Nanobody substitutions against a helical face of FlgN

The binder, a 112-residue nanobody, covered a mostly helical surface of the flagellar protein FlgN from Bacillaceae, where charged side chains lie among hydrophobic ones. All structures and outcomes here were computed, and none came from a binding measurement. Numbering is sequential along each chain and follows no antibody scheme.

Target sequence: MKVALLLREMTDVQLALLDLTRRKQPIIVENNLKELNQIIGQESSLVSKSRLLEKAIVRESEGRSLSSIVETSGDEESLMLRDTLLTTIHELKNQNEINQKLLNDSLAFVQGSLQLLQPNDSNKTYTRQASEKNESKALFDSKA

Starting design: EVQLVESGGGLVQAGGSLRLSCVASGITIEDAAMAWYRQPPGNERDWVATISSSIIRYADSVKGRFTVSRDNAKNTLYLQMNSLEPEDTATYYCWDVINDIWGQGTLVTVSS

In the starting model, the binder's framework met target L5, R8, E9 and D12. CDR1 touched target A16, CDR2 reached D12, L15, D19 and R22, and CDR3 extended from E9 to L20, Q42 and K49. Each trial was compared with the best design so far, called the working design, which was initially the starting sequence. Substitutions always refer to the binder.

Trial 1. A33R in CDR1 was combined with S52G and R57L in CDR2. A33 had rested against target A16, while S52 and R57 had only grazed target D19 and T84, respectively. The variant was far inferior by the score, and no reliable pose emerged. A long arginine may not fit where alanine sat, though the three effects could not be separated.

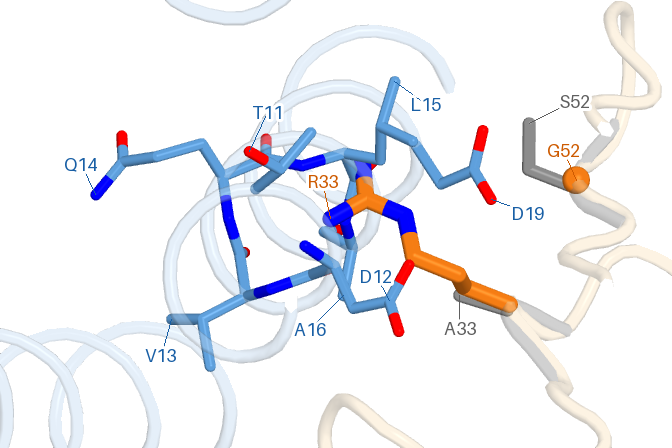
A33R and S52G are overlaid on the earlier pose near target D12, L15, A16 and D19, with old side chains gray, new ones orange and target residues blue. Each close-up shows one of several predicted models, with close polar atoms joined by dashes; the text counts only contacts that most of the models share.

Trial 2. R57H accompanied two CDR3 substitutions, V97L and I98H. R57 had brushed target T84, V97 had packed against target D12, V13 and A16, and I98 against target L20 and Q42. By the score this was far inferior, with no dependable placement of the binder. Reshaping two adjacent packing residues may have spoiled the fit of CDR3.

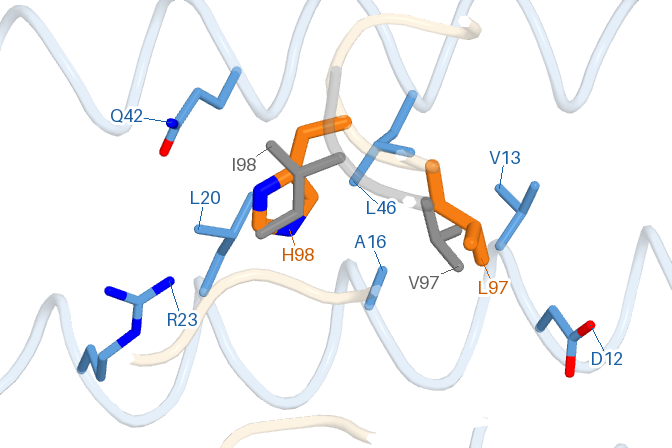
I98H and V97L are shown with target D12, V13, A16, L20 and Q42.

Trial 3. D31N removed a charge from a CDR1 residue at the fringe of target D19 and R23. The score was essentially unchanged, and the working design stayed. N31 kept only a faint contact with D19, suggesting that this position contributed little at that stage.

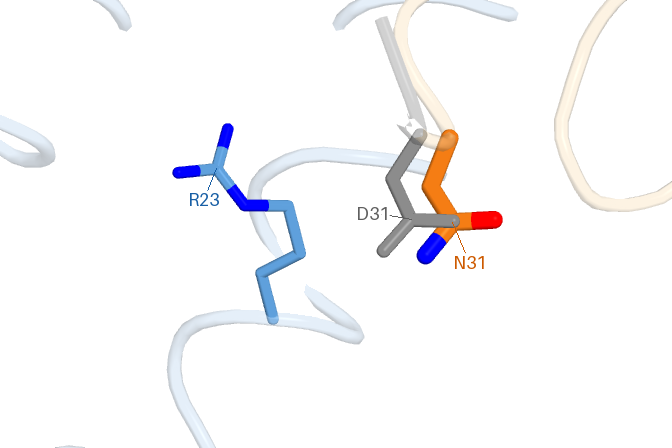
D31N is shown beside target R23.

Trial 4. V97R replaced the valine lying against target D12, V13 and A16. The result was far inferior by the score, and the complex could not be modelled with confidence. Although arginine could in principle pair with D12, this partly hydrophobic spot probably lacked room for a long, charged side chain.

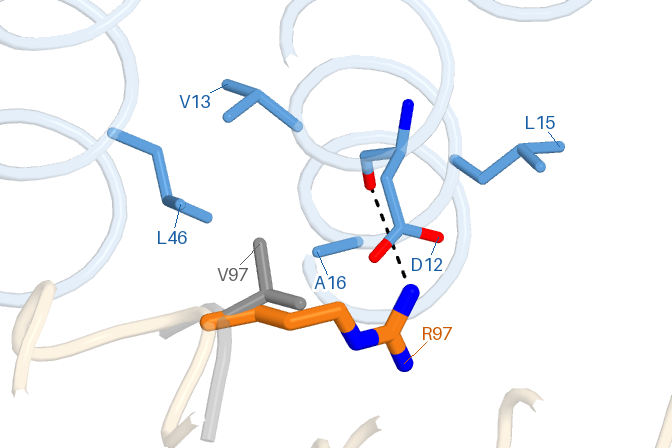
V97R is shown with target D12, V13, L15, A16 and L46.

Trial 5. S52Q, R57F and V97L were made together. S52 and R57 had made marginal contacts with target D19 and T84, and V97 had sat on target D12, V13 and A16. This variant proved far inferior by the score and had no convincing pose. V97L was shared with trial 2, which cast suspicion on the larger leucine, but it was never tested alone.

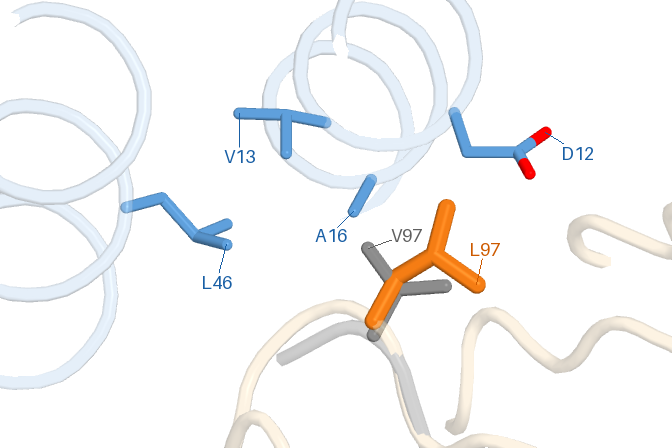
V97L is overlaid on the earlier pose with target D12, V13, A16 and L46.

Trial 6. S52G, S54L and R57K all altered CDR2. S54 had hydrogen-bonded to target R22, while S52 and R57 had skimmed target D19 and T84. The score placed the variant as far inferior, and the binder moved to a different site. There L54 packed against the target's I98, K101 and L102 and made a backbone hydrogen bond to its D105. G52 grazed target D105 and F109, and K57 lay on F109. Trading a polar contact for leucine may have encouraged the move to another hydrophobic patch.

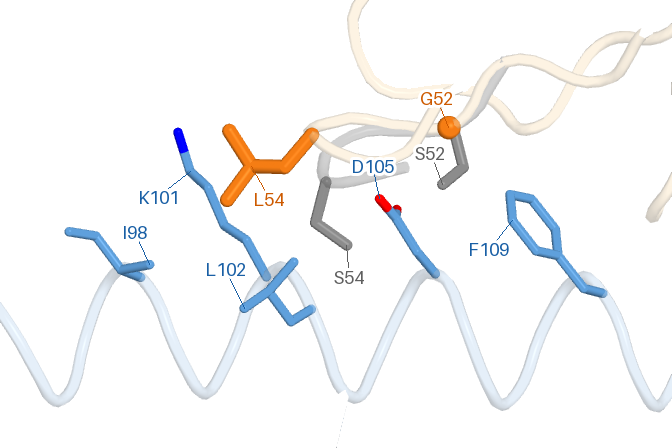
S54L and S52G are shown near target I98, K101, L102, D105 and F109, with the old binder laid onto the new pose.

Trial 7. R57S was joined by I98K and D100E in CDR3. R57 had lightly touched target T84, I98 had packed on target L20 and Q42, and D100 had formed a salt bridge with target K49. The combination was far inferior by the score, leaving the pose uncertain. Since glutamate preserved the negative charge, a lysine beside hydrophobic L20 was a plausible but unproven cause.

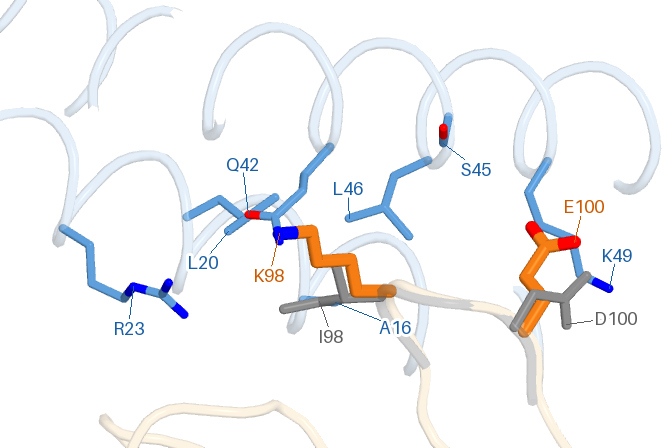
I98K and D100E are overlaid on the earlier pose with target L20, R23, Q42, L46 and K49.

Trial 8. S53K changed a CDR2 serine that had hydrogen-bonded to target D19 through both backbone and side chain. It was inferior by the score. K53 retained only the backbone bond and formed no salt bridge, so the short hydroxyl apparently suited D19 better than an opposite charge on a long chain.

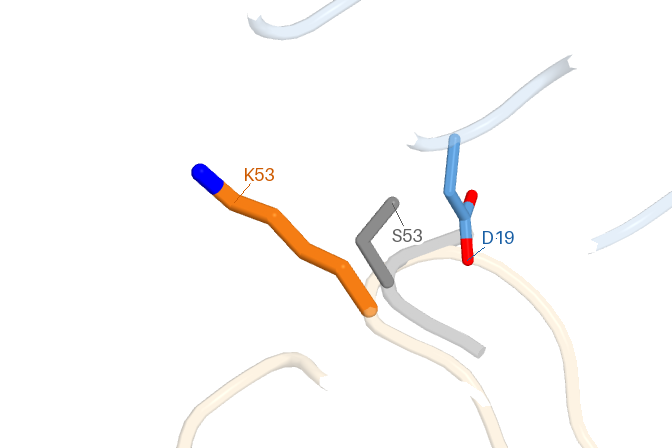
S53K is shown beside target D19.

Trial 9. D100P replaced the aspartate paired with target K49. By the score the proline variant was far inferior, and it yielded no trustworthy pose. The salt bridge was no longer possible, but proline also restricts the backbone and removes an amide hydrogen, so it may have distorted CDR3.

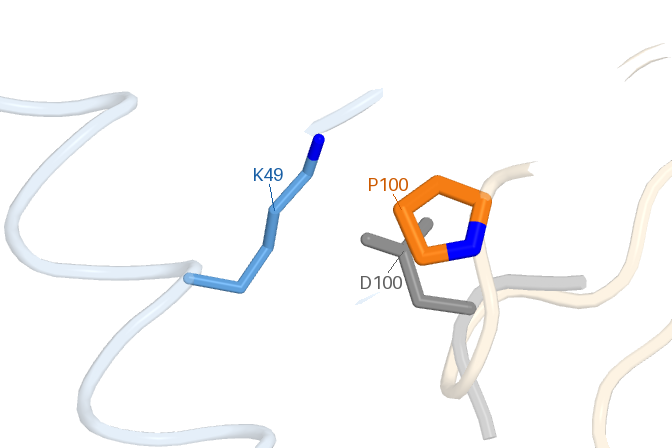
D100P is shown beside target K49.

Trial 10. A33D put a carboxylate in place of the methyl group touching target A16. This was far inferior by the score, with no well-defined complex. Burying a negative charge against alanine, near the target's acidic D19, was probably costly.

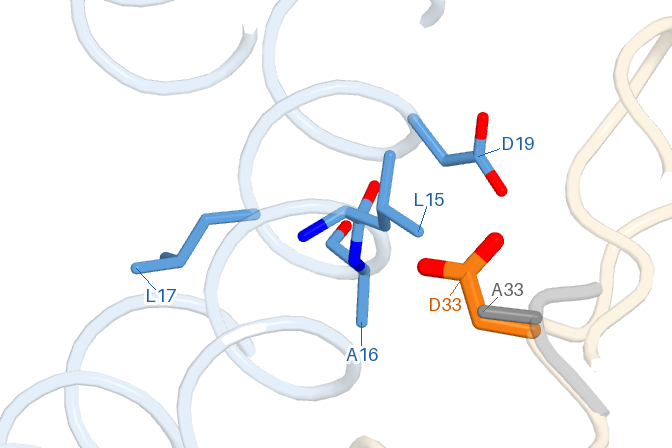
A33D is overlaid on the earlier pose with target L15, A16, L17 and D19.

Trial 11. I98F introduced an aromatic ring where isoleucine had met target L20 and Q42. The variant came out far inferior by the score and could not be placed reliably. Both side chains are hydrophobic, so bulk or shape was the likelier problem.

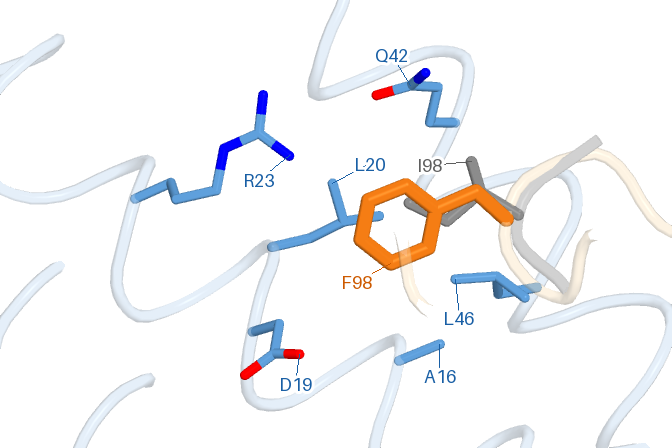
I98F is shown with target A16, L20, R23, Q42 and L46.

Trial 12. A33V added two methyl groups to the residue facing target A16. It was superior by the score and became the working design. V33 packed on both A16 and D19, and binder Y37 gained a hydrogen bond to the backbone of target R8. Valine probably filled a little spare room without the charge or length of the earlier replacements.

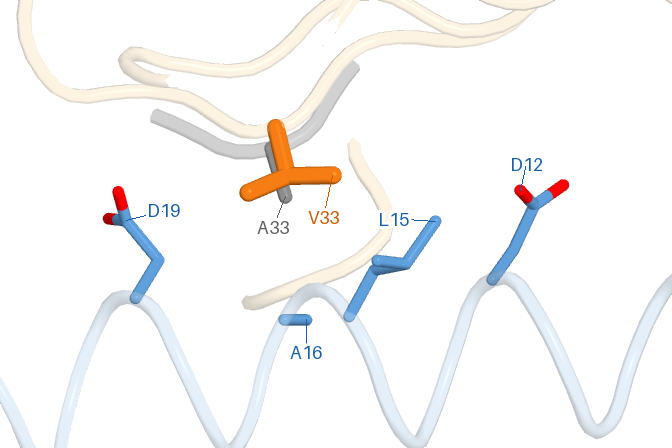
A33V is shown with target D12, L15, A16 and D19.

Trial 13. I98T put a smaller, more polar branched residue where isoleucine had contacted target L20 and Q42. The score rated it superior, and it was carried forward. T98 kept L20 but no longer packed on Q42. Binder D31 gained packing and a salt bridge with target R23, and binder E44 regained a hydrogen bond to the backbone of target K2. Taken with the phenylalanine result, this suggested that less bulk let the binder settle more comfortably.

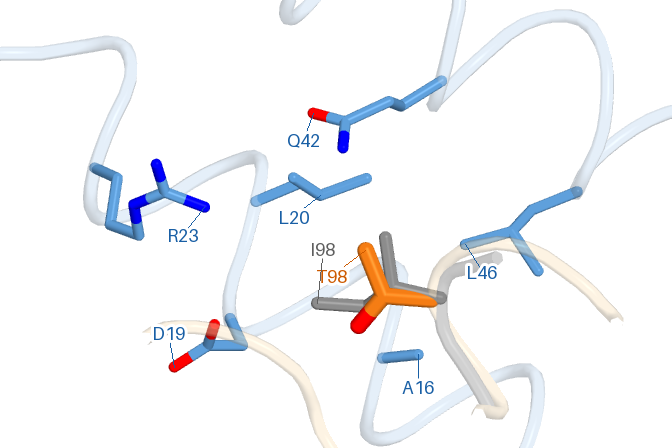
I98T is shown with target A16, L20, R23, Q42 and L46.

Trial 14. D31N and S54E were combined with the reversion T98I. D31 had been paired with target R23, S54 by then had no stable contact, and T98 had rested on target L20. The outcome was inferior by the score. E54 formed a salt bridge with target R22, I98 again reached Q42, and binder R57 packed on target T84. However, N31 lost R23 and only grazed D19, binder I55 left target L15, and binder N99 lost a hydrogen bond to target Q42. Restoring isoleucine probably contributed, given trial 13, though the other substitutions may have too.

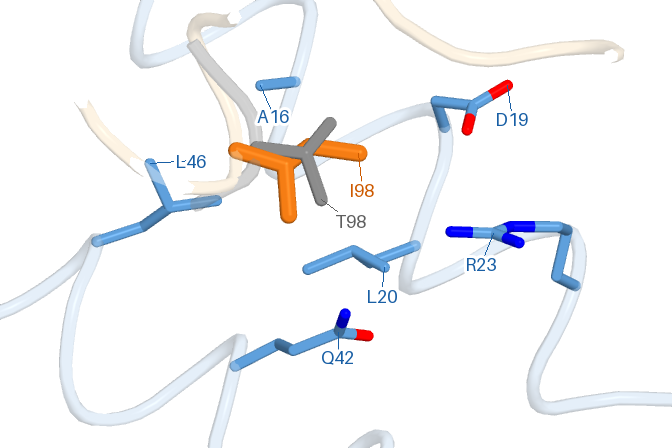
T98I is shown with target A16, L20, R23, Q42 and L46.

Trial 15. V33Y, N99Q and D100E each enlarged a side chain. V33 had packed on target A16 and D19, N99 had hydrogen-bonded to target Q42, and D100 had paired with target K49. The set was far inferior by the score, and no credible pose was found. Tyrosine may have overfilled the space at position 33, or the longer CDR3 side chains may have overshot their partners.

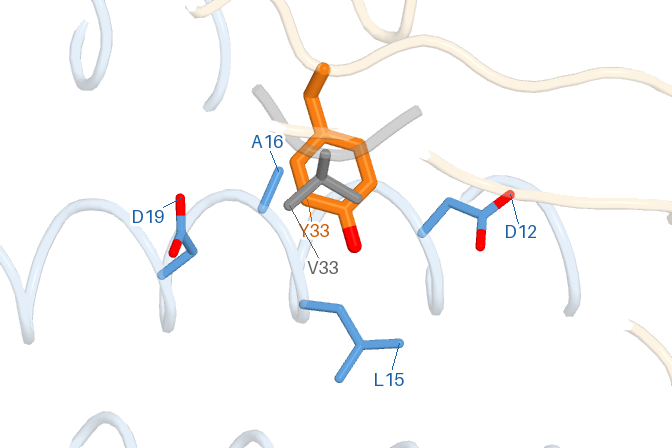
V33Y is shown with target D12, L15, A16 and D19.

Trial 16. D31N, R57Y and D100L removed three charges. D31 and D100 had formed salt bridges with target R23 and K49, and R57 by then lay against target L15. This variant was superior by the score and became the working design. N31 still packed on R23, Y57 spanned L15 and T84, and L100 contacted target S45, L46 and K49. In the framework, Y37 lost its bond to the target R8 backbone, and E44 and R45 lost packing on target K2 and L5. Broader nonpolar packing may have outweighed the lost ion pairs, but no single substitution could be credited.

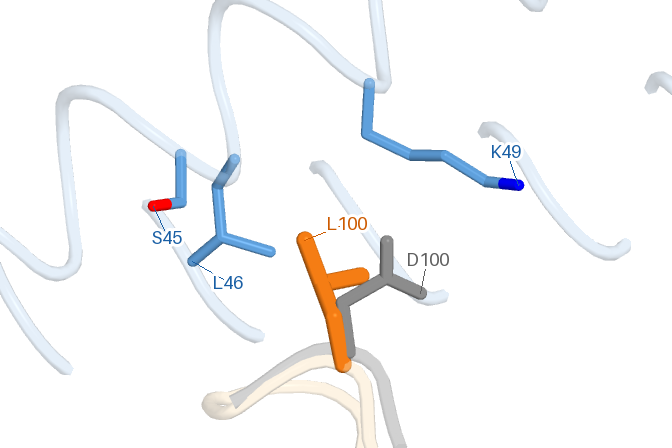
D100L is shown with target S45, L46 and K49.

Trial 17. W95Y placed a smaller aromatic at the base of CDR3, where tryptophan had packed on target E9. By the score the two designs were about level, so W95 was retained. Y95 only brushed target K49, binder V33 lost its contact with target D19, and binder Y37 lost its packing on E9 and hydrogen bond to D12. The contacts did not explain why these losses cost so little.

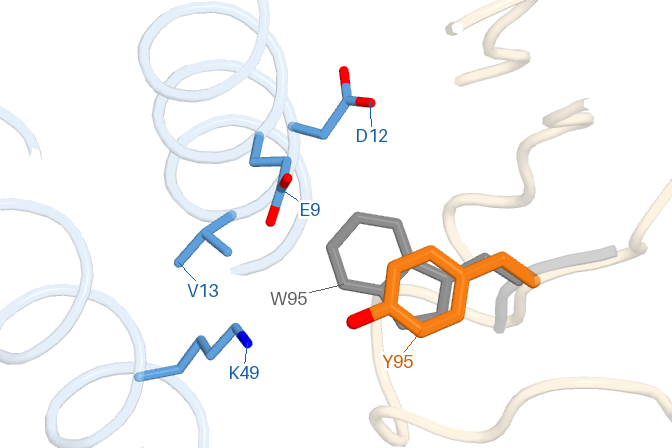
W95Y is shown with target E9, D12, V13 and K49.

The best design overall came from trial 16 and carried D31N, A33V, R57Y, I98T and D100L. It was far superior to the start by the score, and its interface was predicted with confidence.

Final design: EVQLVESGGGLVQAGGSLRLSCVASGITIENAVMAWYRQPPGNERDWVATISSSIIYYADSVKGRFTVSRDNAKNTLYLQMNSLEPEDTATYYCWDVTNLIWGQGTLVTVSS

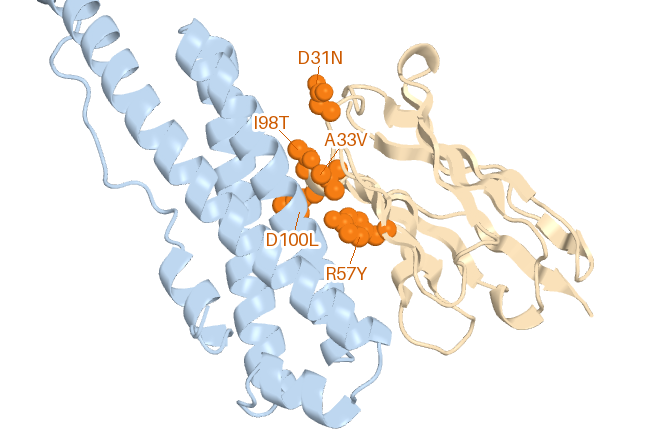
The final complex is shown with the target pale blue, the binder pale orange and the side chains that differ from the start as orange spheres.

The predictions favored compact, uncharged side chains against the target's V13, A16 and L20: valine at binder positions 33 and 97, and threonine at 98. Around this center they favored a combination of Y57 on target L15 and T84, L100 on target S45, L46 and K49, and N31 on target R23, without requiring salt bridges at 31 or 100.

The final model also used contacts from unchanged residues. Binder Y37 and T50 hydrogen-bonded to target D12, R45 paired with target E9, W47 packed on target R8, and N99 hydrogen-bonded to target Q42. Position 95 accepted either tryptophan or tyrosine. Binder D60 remained near the like-charged target E77, an untested possible weakness.

The clearest things to avoid, according to the predictions, were aspartate at 33, arginine at 97, phenylalanine at 98, proline at 100 and, less severely, lysine at 53. Other large or charged residues at 33, 97 and 98 also fared poorly, though only in combinations.